# Editing a nanobody against a bacterial ASCH domain

Burying a hydrophobic side chain is favorable, but burying a polar group costs it the water it bonds to. The site on this bacterial ASCH domain-containing protein mixes both kinds across helices and loops, so a binder must cover one without stranding the other. All structures and outcomes here are computed, not measured.

Target: MVAYNFKKQFVPLIEAGLKRQTIRAPRKRHTKPGEAIQLYTGMRTRACRKLVNPDPICISVEPLLMNDELGIKLDDRWLSQNALETLAVADGFSDWESCSRFFETVHGLPFQGVLIKWEPQEDNQ

Starting nanobody: QVQLVESGGGLVQAGGSLRLSCAASGRNLSNYALGWFRQAPGKERESVAAISWKIDLTHYADSVKGRFTISRDNSKNTVYLQMNSLKPEDTAVYYCAAIRFPTPPSDPGYSYWGQGTQVTVSS

Structure prediction before any mutation:
Amino acid sequence: MVAYNFKKQFVPLIEAGLKRQTIRAPRKRHTKPGEAIQLYTGMRTRACRKLVNPDPICISVEPLLMNDELGIKLDDRWLSQNALETLAVADGFSDWESCSRFFETVHGLPFQGVLIKWEPQEDNQ
Amino acid sequence: QVQLVESGGGLVQAGGSLRLSCAASGRNLSNYALGWFRQAPGKERESVAAISWKIDLTHYADSVKGRFTISRDNSKNTVYLQMNSLKPEDTAVYYCAAIRFPTPPSDPGYSYWGQGTQVTVSS
Repeated sequence: MVAYNFKKQFVPLIEAGLKRQTIRAPRKRHTKPGEAIQLYTGMRTRACRKLVNPDPICISVEPLLMNDELGIKLDDRWLSQNALETLAVADGFSDWESCSRFFETVHGLPFQGVLIKWEPQEDNQ
Repeated sequence: QVQLVESGGGLVQAGGSLRLSCAASGRNLSNYALGWFRQAPGKERESVAAISWKIDLTHYADSVKGRFTISRDNSKNTVYLQMNSLKPEDTAVYYCAAIRFPTPPSDPGYSYWGQGTQVTVSS
């Protein structure tokens, strides 16, 4: 239903099942909890392929604010340093520094968006 | 730069257990995730279990949850897959993989793969 494209560098972690989330800029329609989502790499190219089959299910969509000095705010609370490092690894980065540098380069900081999480659907098809 | 050697595969009856090992040689693994994938004849390769080296972030395929356990020994650069309550559908070649996390912009990450070890579960 809703599809998300991923840069090649995150593909191995998605396929390993270790990256089960993405941070996205606001748009008119993101997925919602309970909805199946499609995960691709190379969308709109000849290299397009689906990364997870069957389609995983969205389990949460949370407002996210990212700031280079304060870290990440989810909903109404700022993450502790340990939670910040854990979230960065879950998102496919080696640490918070690498994560923040990526978002600064791609979107600029401060960054406001959403954190989308999913779970795979393997045995219930 | 990272070489992976799997061991511990073999033939086992349904209900039995095996422990796979994956020894990684080379660099410090702190920026890596390690995991097990499997491929049965005529099927696509699928993720079985994975673990991040720096933190205890794990994943298990639904088909193996409660039966398989991934663990690591940082002092030996080794990851293990304890496989209990084995079923014939677990028959596959099991591959160890090491996935280096990207560090943009200069390091897009990289994946290293072992040669695979056969696991055969007879009914």

Numbering runs sequentially along each chain, not by an antibody scheme. Edited residues always belong to the binder, and each mutant is made from the template, the best design so far.

## p.Asn31Gln/p.Ser52Asp/p.Phe101Trp

Asn31 in CDR1 grazes target Ser94, and Ser52 in CDR2 grazes target Leu18 and Val89. Phe101 in CDR3 rests on target Leu13, Val89, Phe93 and Ser94. This mutant is predicted to bind far more weakly than the template. It finds no reliable pose; a charge beside Leu18 may contribute.

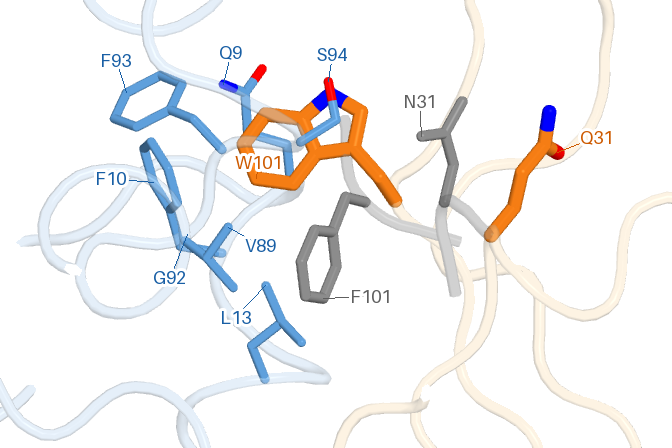
Edits p.Phe101Trp and p.Asn31Gln near target Leu13, Phe93 and Ser94, with old side chains gray, new ones orange and target residues blue. Each close-up shows one of several predicted models, with close polar atoms joined by dashes; the discussion ignores those that don't recur across predictions.

## p.Phe101Trp

Here only Phe101, lying against target Leu13 and Phe93, changes. Taken alone, the edit is expected to loosen binding. Tryptophan adds target Leu18, Gly92 and a hydrogen bond to the Val89 backbone, but binder Ile55 and Leu57 lose target Thr86 and Ala90, respectively. The larger ring may displace CDR2.

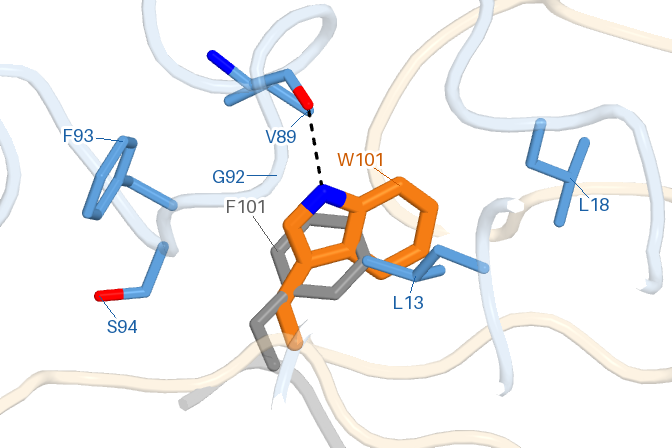
Edit p.Phe101Trp with target Leu13, Leu18, Val89 and Phe93.

## p.His59Met/p.Pro102Asn

His59 in CDR2 covers target Gly17, while Pro102 in CDR3 meets target Gln9 and Phe10. I'd call this pair a heavy loser for predicted binding. No convincing pose emerges, and either edit could be responsible.

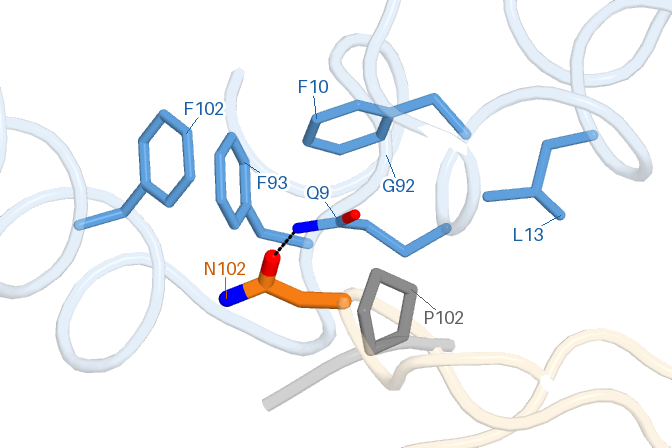
Edit p.Pro102Asn with target Gln9, Phe10 and Phe93.

## p.Ser52Val

Ser52 only brushes target Leu18 and Val89. This mutant is predicted to bind more strongly and becomes the template. Valine packs against Leu18, and binder Ile55 gains target Ala90, although framework contacts with target Ala16 are lost. A nonpolar side chain probably suits this greasy spot better than a hydroxyl.

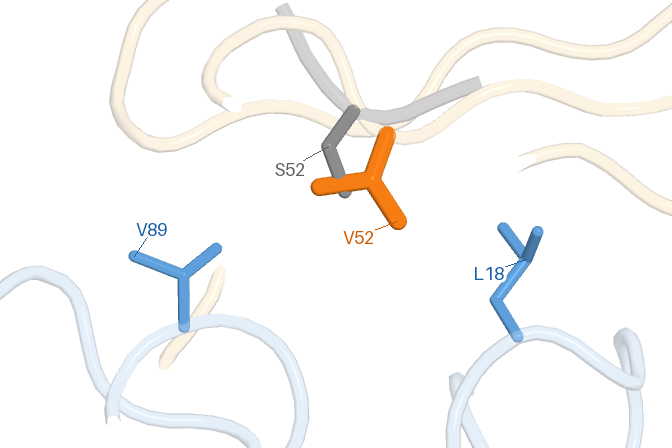
Edit p.Ser52Val with target Leu18 and Val89.

## p.Ala33Glu/p.Phe101Leu

Ala33 in CDR1 skims target Leu13 and Leu18; Phe101 covers target Leu13, Val89 and Phe93. Together, the edits are expected to weaken binding greatly. The nanobody docks differently, with Glu33 forming a salt bridge to target Lys73 and Leu101 meeting target Leu70 and Trp78. The original hydrophobic patch may reject the carboxylate.

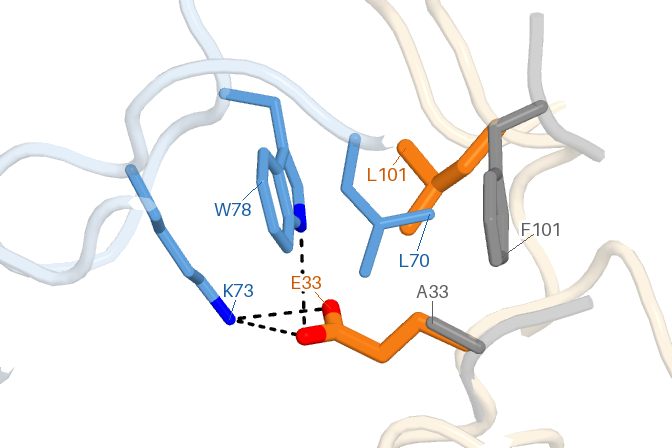
Edits p.Phe101Leu and p.Ala33Glu with target Leu70, Lys73 and Trp78, the old binder superposed on the new pose.

## p.Val52Met/p.Leu57Ile/p.Pro102Val

Val52 contacts target Leu18, Leu57 in CDR2 grazes target Leu18, Arg20 and Ala90, and Pro102 now just reaches target Gln9. For predicted binding, I'd call this a large loss. Met52 adds target Val89, and Val102 bonds to the backbone of target Gly92 and Ser94. However, Ile57 makes no lasting contact, and binder Thr58 loses its bond to target Arg20. The contacts alone don't explain so large a drop.

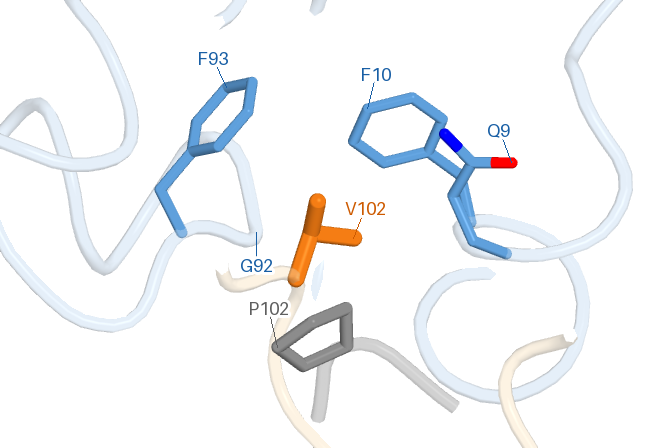
Edit p.Pro102Val with target Gln9, Phe10, Gly92 and Phe93.

## p.Phe101Thr/p.Thr103Ile

Phe101 sits on target Leu13, Val89 and Phe93, and its CDR3 neighbor Thr103 on target Pro12. Predicted binding is much weaker than the template's, with no dependable pose. Threonine may be too small and polar for that patch, though its effect isn't isolated.

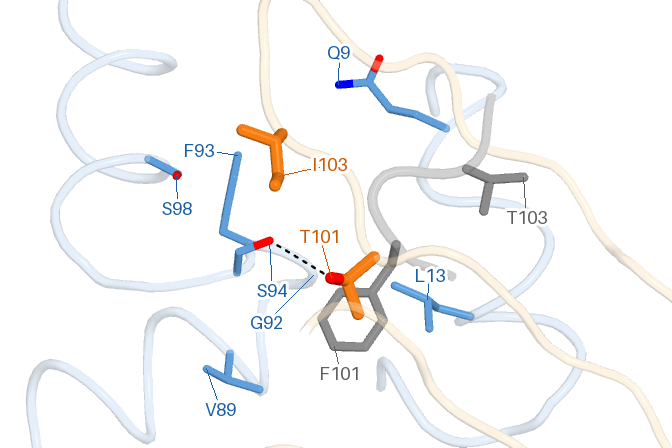
Edits p.Phe101Thr and p.Thr103Ile with target Gln9, Leu13 and Phe93.

## p.Lys54Arg

Lys54 in CDR2 lies along target Val89 and hydrogen-bonds to the target Ser94 backbone. On its own, this edit is expected to weaken binding sharply. Arginine keeps the bond but loses Val89, and binder Ile55 leaves target Ala90. With charge conserved, the broader guanidinium group is the likely difficulty.

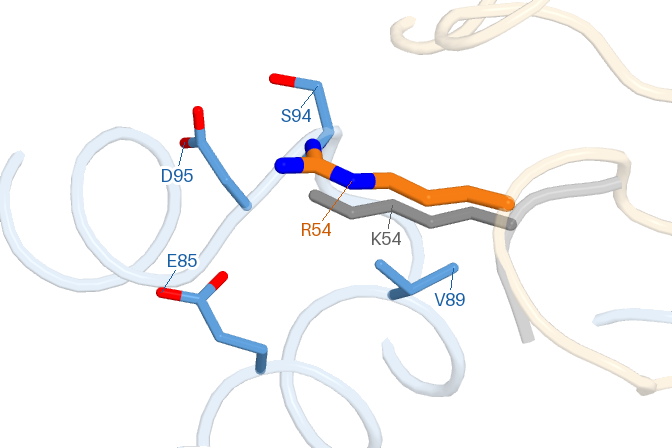
Edit p.Lys54Arg with target Val89, Ser94 and Asp95.

## p.Lys54Asp/p.Ile55Asn

Lys54 bridges target Val89 and Ser94, while Ile55 covers target Thr86, Val89 and Ala90. I'd call these edits a major setback for predicted binding. No reliable pose remains, plausibly because both remove hydrocarbon from the helix face and aspartate approaches target Asp95.

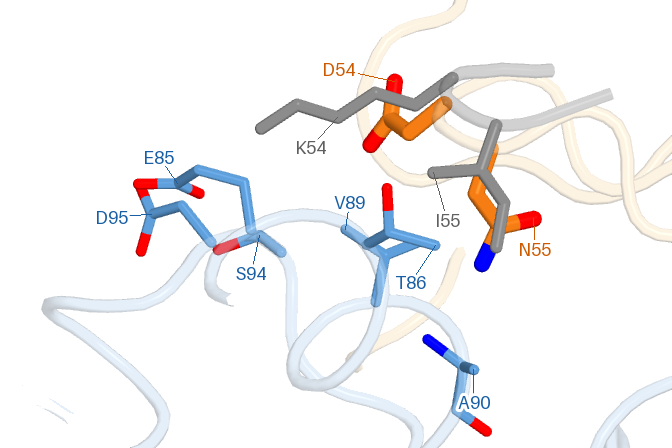
Edits p.Ile55Asn and p.Lys54Asp, overlaid on the template's pose, with target Thr86, Val89 and Asp95.

## p.Asn31Leu/p.Val52Gln/p.Leu57Ile

Asn31 brushes target Ser94, Val52 presses on target Leu18, and Leu57 skims target Leu18, Arg20 and Ala90. This mutant is predicted to bind far more weakly, and its pose is uncertain. An amide against Leu18 is one suspect; Ile57, now in two poor mutants, is another.

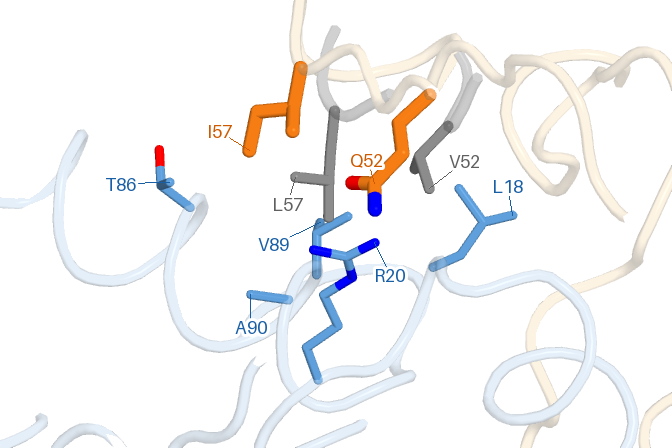
Edits p.Val52Gln and p.Leu57Ile with target Leu18, Arg20 and Ala90.

## p.Ala50Val/p.Ile51Leu/p.His59Tyr

In CDR2, Ala50 contacts target Leu18, Ile51 grazes it, and His59 covers target Gly17. Taken together, the edits are expected to bind much less tightly. Without a trustworthy pose, crowding by the larger valine and tyrosine is only a guess.

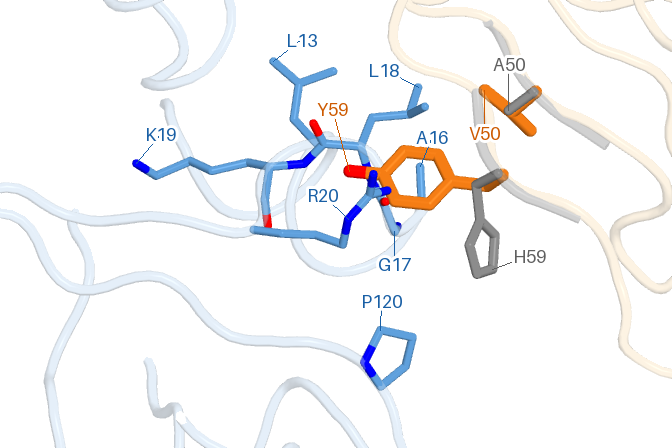
Edits p.His59Tyr and p.Ala50Val, overlaid on the template's pose, with target Gly17 and Leu18.

## p.Val52Ile/p.Lys54Glu/p.Tyr110Leu

Val52 touches target Leu18, Lys54 holds target Val89 and Ser94, and Tyr110 in CDR3 skims target Ala16. I'd call this a severe loss in predicted binding, with no credible pose. Glutamate cannot donate lysine's hydrogen bond and may repel target Asp95, though the other edits could matter too.

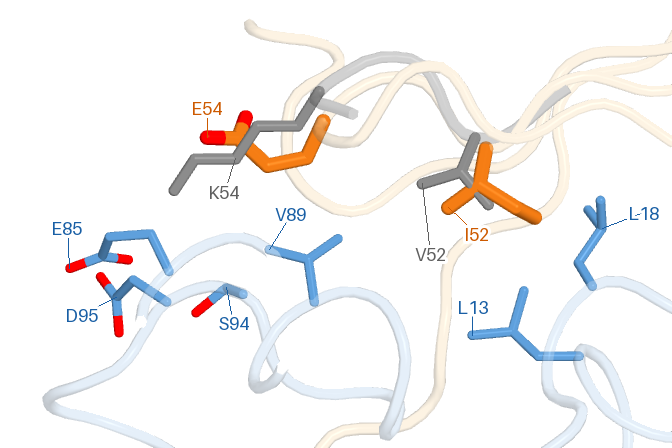
Edits p.Lys54Glu and p.Val52Ile, overlaid on the template's pose, with target Leu18, Ser94 and Asp95.

## p.Phe101Leu/p.Pro102Val/p.Pro104Ser

Phe101 covers target Leu13, Val89 and Phe93, Pro102 brushes target Gln9, and Pro104 has no persistent partner. This mutant is predicted to bind more strongly and becomes the template.

Leu101 keeps Leu13 and Phe93. Val102 packs against target Gln9, Phe10, Phe93 and Phe102 and pairs backbones with target Gly92 and Ser94, while the Ser104 backbone bonds to Gln9. Replacing proline frees a backbone NH and may let CDR3 settle. Leu101 and Val102 each appeared in a poor mutant, so the credit belongs to the combination.

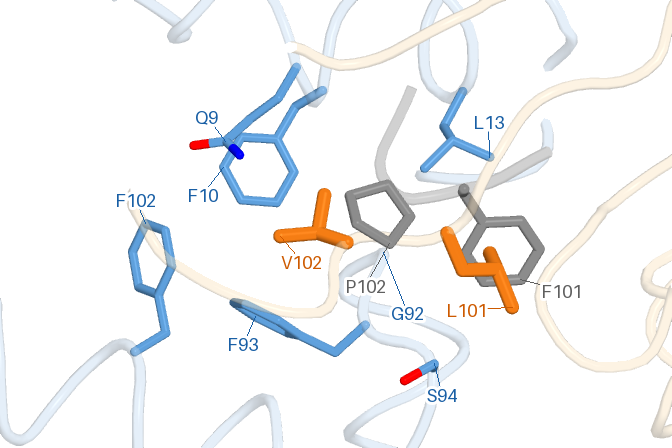
Edits p.Phe101Leu and p.Pro102Val with target Phe10, Leu13, Gly92, Phe93 and Ser94.

## p.Ile55Leu

Ile55 now rests on target Val89. Taken alone, this edit is expected to loosen binding. Leucine retains Val89, but binder Val52 loses target Leu18, suggesting that moving the side chain's branch point disturbs neighboring CDR2 packing.

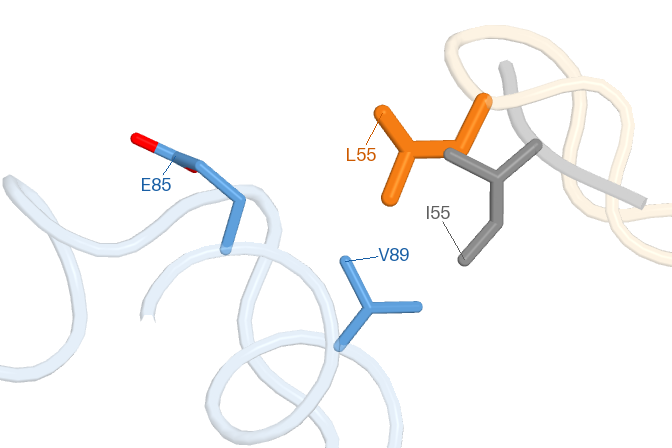
Edit p.Ile55Leu with target Glu85 and Val89.

## p.Ala50Pro/p.His59Arg

Ala50 meets target Leu18; His59 covers target Gly17 and hydrogen-bonds to target Arg20. I'd call this pair a loser for predicted binding. Pro50 keeps Leu18, but binder Val52 loses it. Arg59 bonds to the Leu18 backbone yet sits close to Arg20, where repulsion may outweigh the gain.

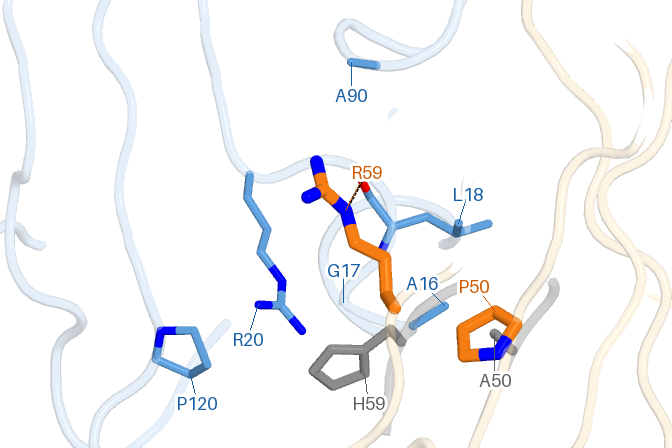
Edits p.His59Arg and p.Ala50Pro with target Gly17, Leu18 and Arg20.

## p.Val52Met/p.Arg100Lys

Val52 contacts target Leu18 and Val89, while Arg100 in CDR3 grazes target Leu13. This mutant is predicted to bind more strongly and becomes the template. Met52 keeps both partners, and Lys100 has no stable contact. Binder Ile55 regains target Thr86 and Ala90, and Leu57 settles on Leu18. Flexible methionine may help seat CDR2, but it also appeared in a poor mutant, and Lys100 could contribute.

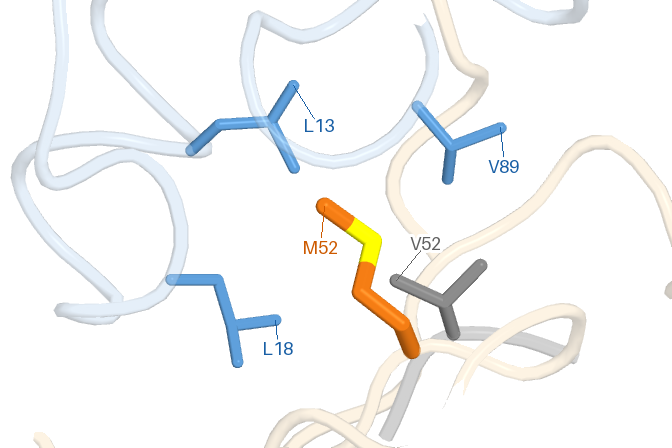
Edit p.Val52Met with target Leu13, Leu18 and Val89.

## p.Pro105Gln/p.Asp107Tyr

In CDR3, Pro105 lies against target Phe102, Thr105 and Val106, and the Asp107 backbone bonds to target Gln9. Together, the edits are expected to weaken binding. Neither replacement holds a contact, and binder Ser104 also loses Gln9, suggesting that this stretch of loop lifts away.

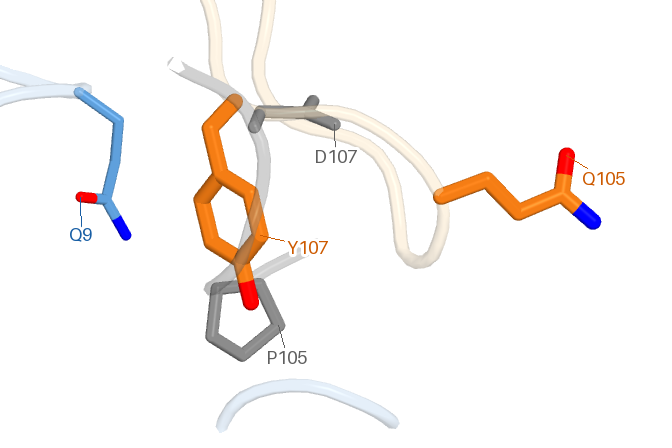
Edits p.Pro105Gln and p.Asp107Tyr with target Gln9, the old binder superposed on the new pose.

## p.Ala33Val/p.Asp107Ser/p.Gly109Ser

Ala33 skims target Leu13 and Leu18, Asp107 bonds to target Gln9, and Gly109 in CDR3 brushes Gln9. I'd call this a large loss in predicted binding. Val33 gains Leu18 while binder Met52 loses it, so they may compete for space. Both serines only graze the target, and binder Lys54 trades its Ser94 bond for a salt bridge with target Asp95.

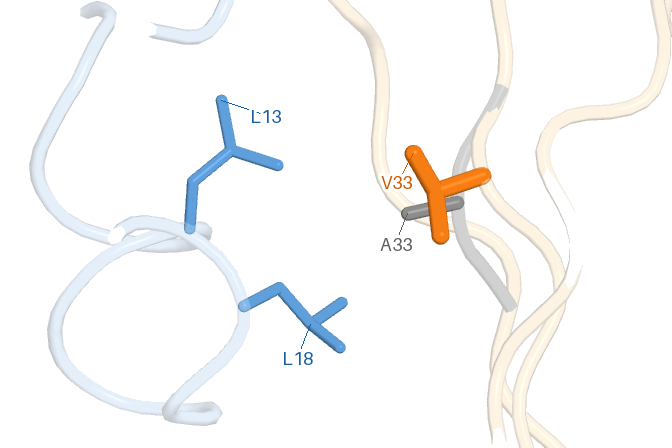
Edit p.Ala33Val with target Leu13 and Leu18.

## The resulting design

The best design carries p.Ser52Met/p.Arg100Lys/p.Phe101Leu/p.Pro102Val/p.Pro104Ser. It is predicted to bind far better than the starting nanobody, with a confidently modelled interface.

Final sequence: QVQLVESGGGLVQAGGSLRLSCAASGRNLSNYALGWFRQAPGKERESVAAIMWKIDLTHYADSVKGRFTISRDNSKNTVYLQMNSLKPEDTAVYYCAAIKLVTSPSDPGYSYWGQGTQVTVSS

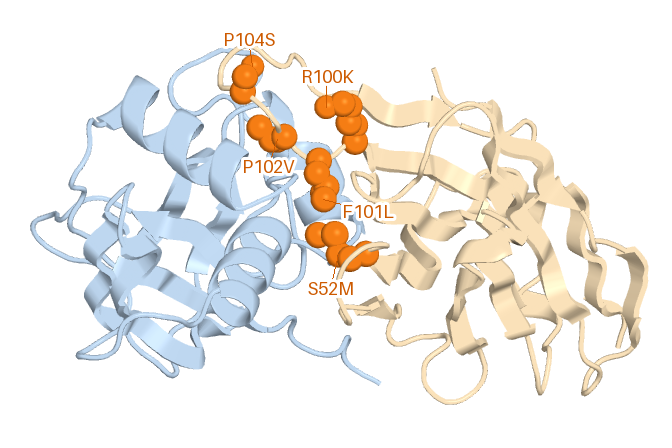
The whole final complex, with the target pale blue, the binder pale orange and side chains that differ from the start as orange spheres.

## What this target wants

The predictions favor nonpolar CDR2 side chains over target Leu18 and the helix around Val89: small Ala50, valine or methionine at 52, Ile55 and Leu57. Binder Lys54 suits the edge, lying on Val89 while bonding to the target Ser94 backbone.

In CDR3, they favor Ile99 and Leu101 over target Leu13, and Val102 against target Phe10 and Phe93, its backbone paired with target Gly92 and Ser94. Binder Ser104 and Asp107 hold target Gln9 through their backbones, and Pro105 covers the helix around target Phe102.

The predictions disfavor tryptophan at 101, arginine at 54 and leucine at 55, each tested alone. Combined edits also caution against acids at 33, 52 or 54, enlarging Ala33 or Ala50, and positive charge beside target Arg20. Added contacts can come at a neighbor's expense, so judge each edit by the whole interface.